The chemical problem at this site on primosomal replication protein N from Betaproteobacteria is its mixed character. Across a surface made mostly of strands and loops, charged side chains lie beside nonpolar ones and exposed backbone groups, so a binder has to cover hydrocarbon while still providing partners for polar atoms. All structures and effects on binding described here are computed, and none has been tested experimentally.

Target sequence: MDTNRLTLTGVVAELEALRYTPAGVPLVGLRIRHESQQIEAGAARRVNVEMAAVAIGEMAQRISALPSGSRISVEGFLARKSQQSYQIVLHICSLKTV

Starting minibinder, 89 residues: SNGGWGNEENVEFLVSLLRKGEYEKFRFFIDRNLPELAKHVKRGSTVALRDAREMIALIEEALKYAPGEMRRFLEERLAIARELERMTQ

Computed backbone of the complex, before any changes:
Amino acid sequence: MDTNRLTLTGVVAELEALRYTPAGVPLVGLRIRHESQQIEAGAARRVNVEMAAVAIGEMAQRISALPSGSRISVEGFLARKSQQSYQIVLHICSLKTV
Amino acid sequence: SNGGWGNEENVEFLVSLLRKGEYEKFRFFIDRNLPELAKHVKRGSTVALRDAREMIALIEEALKYAPGEMRRFLEERLAIARELERMTQ
Repeated sequence: MDTNRLTLTGVVAELEALRYTPAGVPLVGLRIRHESQQIEAGAARRVNVEMAAVAIGEMAQRISALPSGSRISVEGFLARKSQQSYQIVLHICSLKTV
Repeated sequence: SNGGWGNEENVEFLVSLLRKGEYEKFRFFIDRNLPELAKHVKRGSTVALRDAREMIALIEEALKYAPGEMRRFLEERLAIARELERMTQ
């Protein structure tokens, strides 16, 4: 089975309203702001990234309840935002507040 | 798809409900989602204006297909969504 797994720690930035699809599935979008220092090829590098993310179902309800500015650790998979987009979105499958 | 309220799939779903006369399902969809928008506006979310405008676009599109009995319902909900939009400006 091919793997597609990303873990990221960051702060909840832009949190969208909780929505329900026509099928009744809860859905929420957000952006996660990440800052860290990483070792790349033996050298320290500062990393700043803002990751677009989405959650559905029970996870959407959990995400939608987070206070603005919450610090979270998430795990999920990457996919295109839509069939017609080159933008990448993290689909959150697990969540911890930190 | 995690598109906005006015995306093609939502519009097609709502139009199909109106054409089939499934008015209770139609009302339920709108009334399930509009309170969530209101909560988000009251929280002062940085994206609340965009969310409000997407709901307005959805309702305005639905009005193009709504039969007379559903027009009053939609107009009332549009007024709520427009009030929410004004609150974010």

The starting design sets three helices against the target. Helix 1 meets target Arg19 and Pro22, helix 2 runs along the segment from Leu15 to Gly24, and helix 3 faces Glu14, Glu16 and Ala17. Each variant is compared with the parent sequence, meaning the best design up to that point.

Lys25→Arg is predicted to be harmless, ranking about level with the parent sequence. Neither side chain makes a lasting contact with the target from this helix 2 position, and the positive charge is conserved. The mutation is not kept.

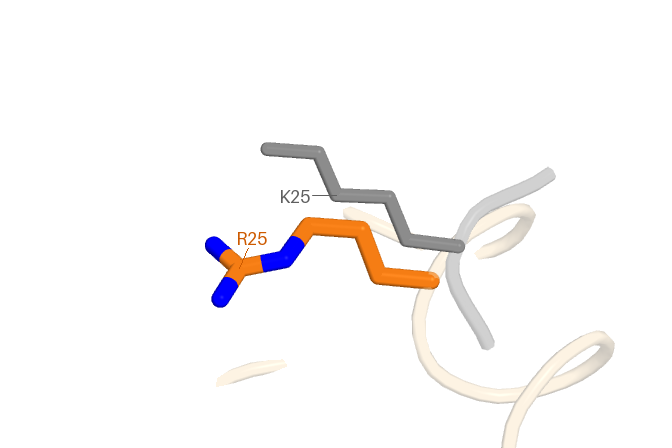
Lys25→Arg, with no target residue near enough to draw; in the close-ups the old side chain is gray, the new one orange and target residues blue. Each close-up shows one of several predicted models, with close polar atoms joined by dashes; the discussion ignores those that don't recur across predictions.

Arg50→Gln is predicted to bind more weakly and is dropped. Arginine in helix 3 forms a salt bridge with target Glu16, whereas the shorter, neutral glutamine finds no stable partner. Binder Gly3 and Ser45 also lose their hydrogen bonds to the target, and Val47 leaves target Glu14. The charge pair probably helps hold this end of the interface in place.

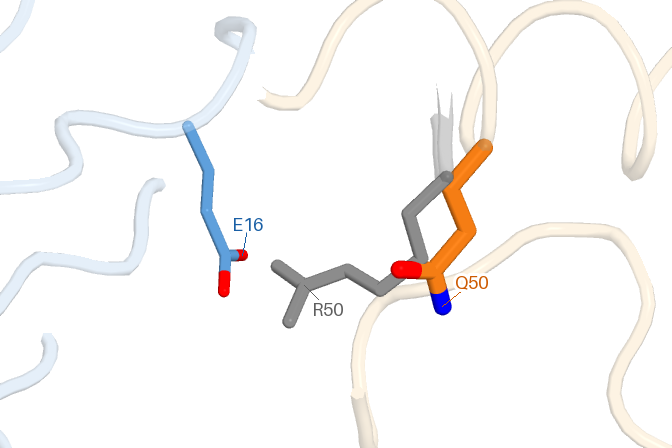
Arg50→Gln beside target Glu16.

Phe29→Lys + Arg32→Lys + Glu36→Arg ranks far lower and is discarded. In the parent sequence, these helix 2 residues cover a continuous patch of the target: Phe29 lies against Thr21 and Pro22, Arg32 touches Tyr20 and hydrogen-bonds to the Gly24 backbone, and Glu36 rests on Leu18 and Tyr20. The variant has no reliable modeled binding position. Losing an aromatic ring and adding positive charge over a largely nonpolar patch could both contribute, but the effects cannot be separated.

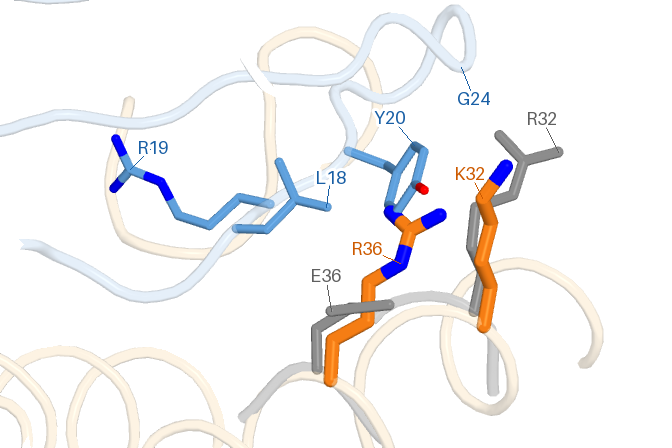
Glu36→Arg and Arg32→Lys, laid onto the parent pose near target Leu18, Arg19, Tyr20 and Gly24.

Gly4→Leu + Asn10→Trp + Arg32→Asn + Val47→Gly gives a poorer predicted binder, so the parent sequence stands. The binder shifts on the target. In helix 1, Leu4 only grazes target Lys81, as glycine grazed Arg19, and Trp10 lies against Arg19 and Leu27 where asparagine met Pro22. Asn32 still touches target Tyr20 but lacks the bond to Gly24, while Gly47 gives up most of the valine's contact with Glu14 and Glu16. Binder Gly3 and Ser45 lose their hydrogen bonds as well. The added bulk in helix 1 apparently does not offset these losses.

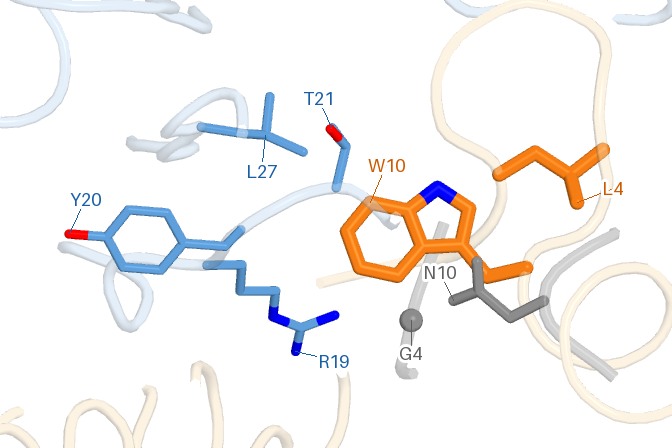
Gly4→Leu and Asn10→Trp near target Arg19, Tyr20, Thr21 and Leu27, with the old binder laid onto the new pose.

Asn2→Ser + Gly4→Ser + Glu36→Gly + His40→Asn is predicted to be harmful and is set aside. The serines near the N-terminus make little or no contact, much like the residues they replace. In helix 2, Gly36 no longer covers target Leu18 and Tyr20. His40 had spanned target Leu15 to Ala17, hydrogen-bonding to the backbone at both ends, but Asn40 reaches only Ala17. The binder moves, and its Arg43 switches from the target's Ser64 backbone to that of Leu15. Reduced coverage by helix 2 is a plausible cause, although no single mutation is isolated.

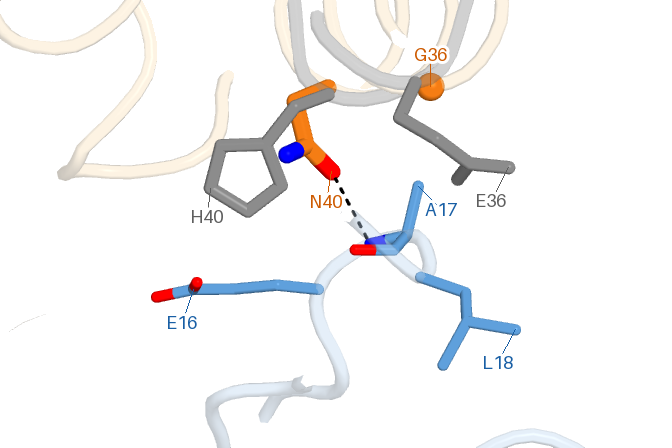
His40→Asn and Glu36→Gly near target Glu16, Ala17 and Leu18, with the old binder laid onto the new pose.

Val47→Arg ranks lower and is not retained. Valine in helix 3 sits against target Glu14 and Glu16. Arginine contacts Leu15 and forms a salt bridge with Glu16, but binder Arg50 loses its own bridge to that residue, and the new charge lies close to target Arg19. The mutation thus appears to relocate an existing charge pair while introducing repulsion.

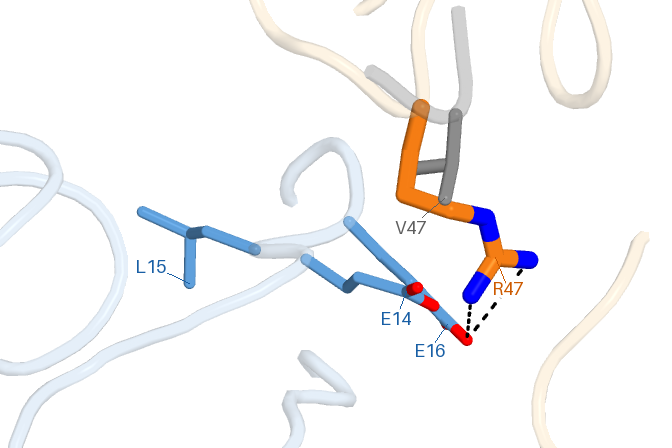
Val47→Arg beside target Glu14, Leu15 and Glu16.

Pro35→Ala is predicted to be helpful, and this variant becomes the parent sequence. Neither residue has a persistent contact with the target. Elsewhere, binder Trp5 gains contact with target Ala17 and Glu9 with Pro22, while the Gly3 backbone loses its bond to Arg19. Proline lacks the amide hydrogen used in helical hydrogen bonding, so alanine may regularize helix 2 between the contacting residues Asn33 and Glu36.

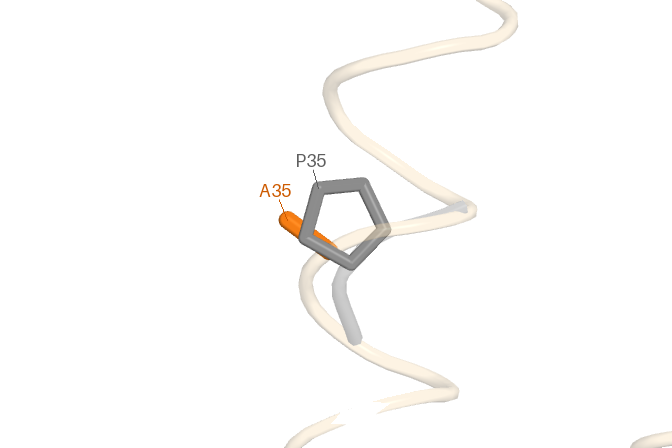
Pro35→Ala, with no target residue close enough to be shown.

Asn33→Asp is predicted to be severely damaging and is rejected. This helix 2 asparagine touches target Tyr20 and hydrogen-bonds to its backbone, whereas with aspartate no dependable complex is modeled. The side chains are nearly the same size, but aspartate is charged and cannot donate a hydrogen bond. The result suggests that the site needs the neutral amide.

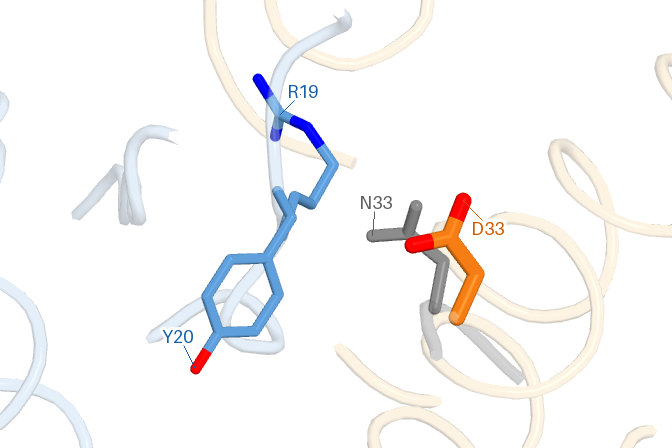
Asn33→Asp, laid onto the parent pose beside target Arg19 and Tyr20.

With Phe29→Leu, the design is predicted to bind much more weakly, and phenylalanine stays. Its ring in helix 2 lies against target Pro22, while the leucine variant lacks a well-defined binding position. Aromatic faces associate favorably with proline rings, and a smaller, branched side chain probably cannot reproduce that fit despite being hydrophobic.

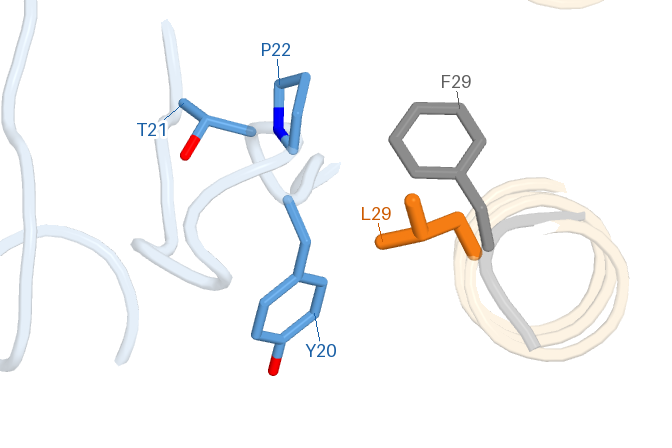
Phe29→Leu near target Tyr20, Thr21 and Pro22.

Glu36→Tyr + Arg43→Tyr + Asp51→Gln is a far poorer predicted binder and is not carried forward. In the parent sequence, Glu36 covers target Leu18 and Tyr20, Arg43 hydrogen-bonds to the Ser64 backbone, and Asp51 in helix 3 contacts Glu16 and bonds to the Ala17 backbone. No trustworthy arrangement emerges for the variant. Rigid rings may fit poorly where flexible side chains lay, but this combination cannot assign the effect to one position.

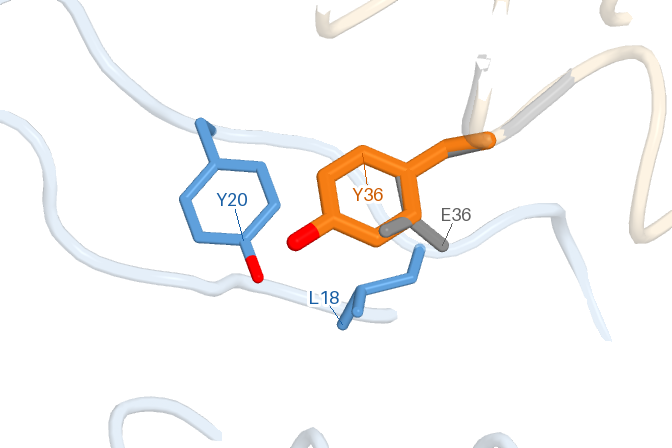
Glu36→Tyr, laid onto the parent pose beside target Leu18 and Tyr20.

Phe13→Met ranks below the parent sequence and is dropped. Both side chains contact target Pro22 from helix 1. With methionine, binder Trp5 and Glu9 lose contact with target Ala17 and Pro22, respectively, although Phe29 touches Thr21 and binder Glu54 pairs with Arg19. A flat ring likely supports the proline better than a flexible thioether does.

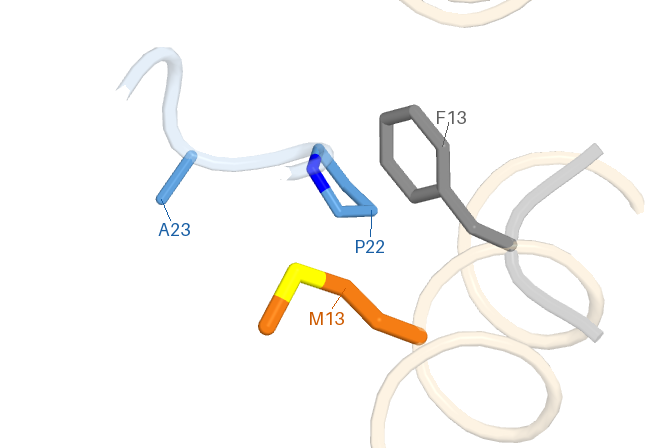
Phe13→Met beside target Pro22 and Ala23.

Ser1→Trp is predicted to be tolerated, with essentially no change in rank, and is not adopted. The terminal serine touches target Lys81. Tryptophan reaches target Leu27 and Val54, and its backbone hydrogen-bonds to that of Lys81. Around target Arg19, binder Asp51 and Glu54 gain salt bridges and Gly3 gains a backbone bond, while Asn2 loses its own. The contacts do not explain why this richer interface brings no predicted benefit.

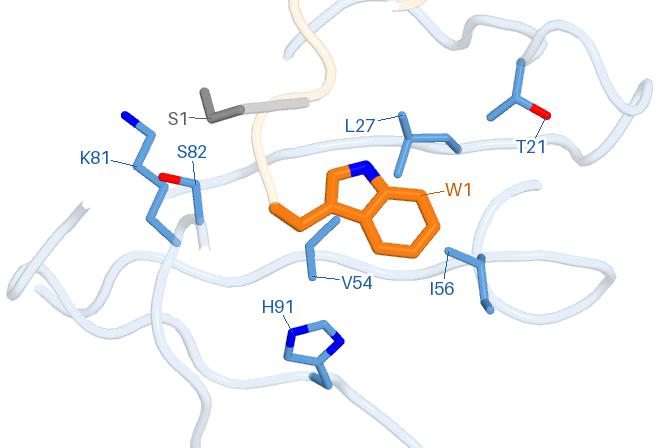
Ser1→Trp among target residues including Leu27, Val54 and Lys81, with the old binder laid onto the new pose.

Asn33→Tyr ranks much lower, leaving the parent sequence unchanged. Asparagine's hydrogen bond to the target Tyr20 backbone gives way to a complex that cannot be modeled with confidence. Tyrosine can donate a hydrogen bond, but its hydroxyl sits at the end of a long, bulky side chain. Together with the aspartate result, this suggests that both compact size and donor chemistry matter here.

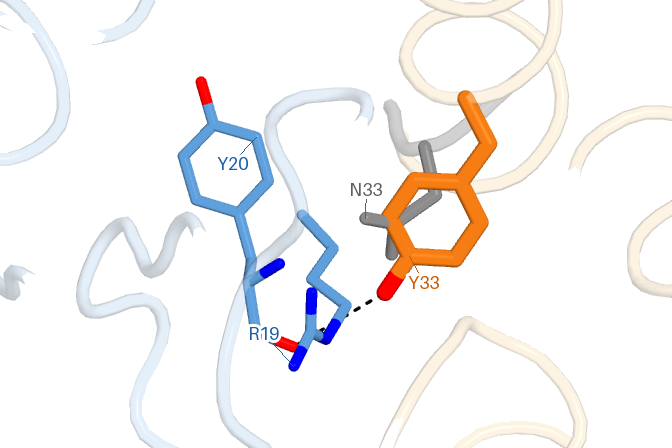
Asn33→Tyr beside target Arg19 and Tyr20.

Phe29→Tyr + Arg32→Lys + Glu36→Asp is predicted to be very harmful and is discarded. The parent's helix 2 residues contact target Pro22, Tyr20 and Leu18, but the variant has no convincing docked position. Each mutation is conservative, adding a hydroxyl, exchanging one cation for another or shortening an acid. Their joint effect suggests a closely fitted surface, without showing which change matters most.

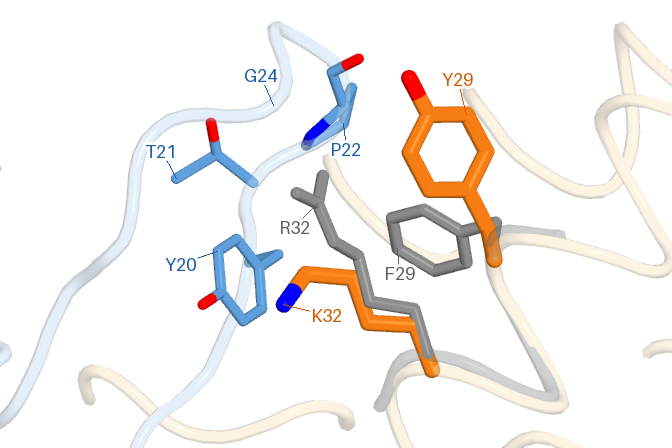
Phe29→Tyr and Arg32→Lys, laid onto the parent pose near target Tyr20, Thr21, Pro22 and Gly24.

Gly3→Pro leaves the predicted binding about the same and is not kept. At the start of helix 1, glycine only brushes target Arg19, whereas proline contacts Leu27. Binder Asn2 loses its backbone hydrogen bond to Arg19, so a small nonpolar gain may be balanced by a polar loss.

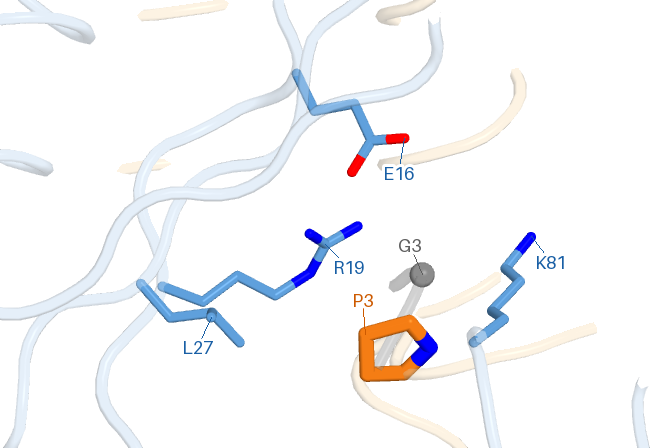
Gly3→Pro near target Glu16, Arg19, Leu27 and Lys81.

Trp5→Glu + Gly6→Glu + Val11→Ala + Asp51→Gln is predicted to bind more tightly and becomes the new parent sequence. In helix 1, Trp5 had covered target Ala17 and Arg19, while Glu5 hydrogen-bonds to Ser82 and touches Gln84. Glu6 forms a salt bridge with target Arg19 where glycine had no regular contact, and position 11 stays off the interface. Gln51 preserves the aspartate's contacts with target Glu16 and Ala17 while removing a negative charge next to Glu16. Binder Asn2 trades its bond to Arg19 for contact with Lys81, and Glu9 and Ser45 lose contacts. Better charge matching is a likely explanation, though the credit belongs to the set. Gln51 is evidently compatible with a favorable model, which points toward the tyrosines in the earlier combination containing it.

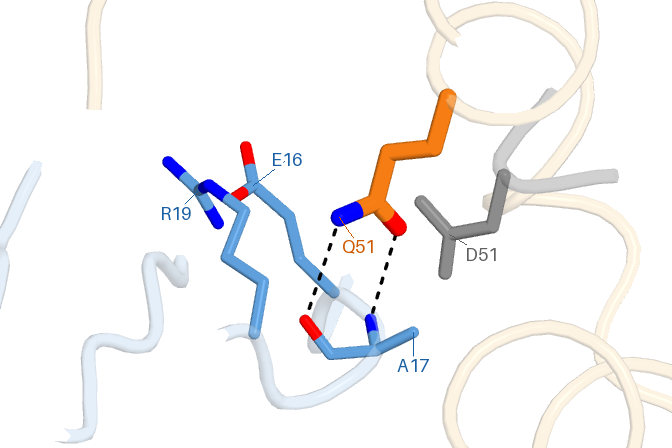
Asp51→Gln beside target Glu16, Ala17 and Arg19.

Phe26→Ala + Ala52→Ile + Ala62→Val is predicted to be advantageous, and all three mutations are carried forward. None of these positions, one in helix 2 and two in helix 3, maintains contact with the target before or after the change. The contacts therefore offer no explanation, although redistributing nonpolar volume might improve packing within the binder.

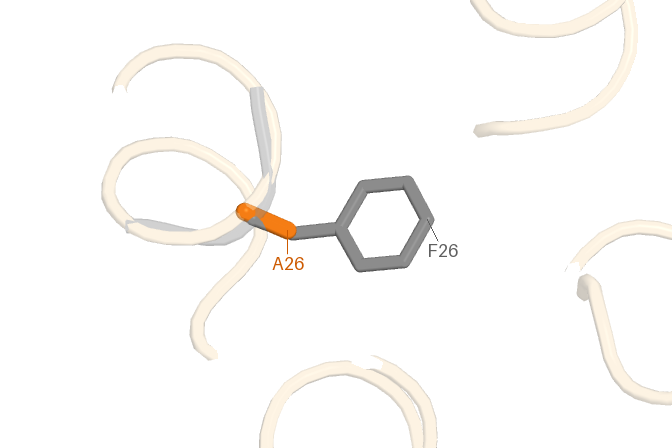
Phe26→Ala, with no target residue within drawing distance.

The best design overall combines Trp5→Glu + Gly6→Glu + Val11→Ala + Phe26→Ala + Pro35→Ala + Asp51→Gln + Ala52→Ile + Ala62→Val. It ranks far higher than the starting design, and its interface is modeled with confidence.

Final sequence: SNGGEENEENAEFLVSLLRKGEYEKARFFIDRNLAELAKHVKRGSTVALRQIREMIALIEEVLKYAPGEMRRFLEERLAIARELERMTQ

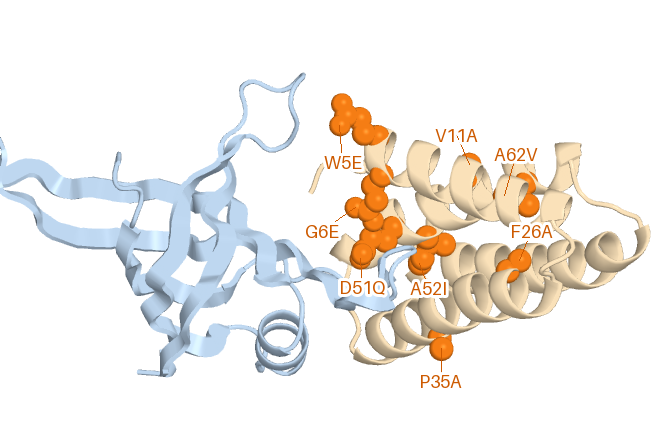
The whole final complex, with the target pale blue, the binder pale orange and side chains that differ from the start shown as orange spheres.

The predictions favor a binder that fits closely along the target segment from Glu14 to Pro22. The strongest evidence supports Phe29 against target Pro22 and the small, neutral amide of Asn33 at the Tyr20 backbone, with Phe13 providing a second aromatic face for the proline. Binder Arg32 and Glu36 lie over target Tyr20 and Leu18, while His40 and Arg43 hydrogen-bond to the target backbone. These four appear worth retaining, although they are changed only in combinations.

Around this center, the models favor matched charges: Arg50 for target Glu16, with a compact Val47 and neutral Gln51 nearby, and probably an acid at position 6 for target Arg19. Positions away from the target also matter, with alanine preferred over proline at 35. They disfavor aliphatic replacements for the two interface phenylalanines, an acid or a large ring at 33, a competing arginine at 47, and simultaneous changes to the contact face of helix 2. Extra hydrophobic contact at positions 1 and 3 brings no predicted gain.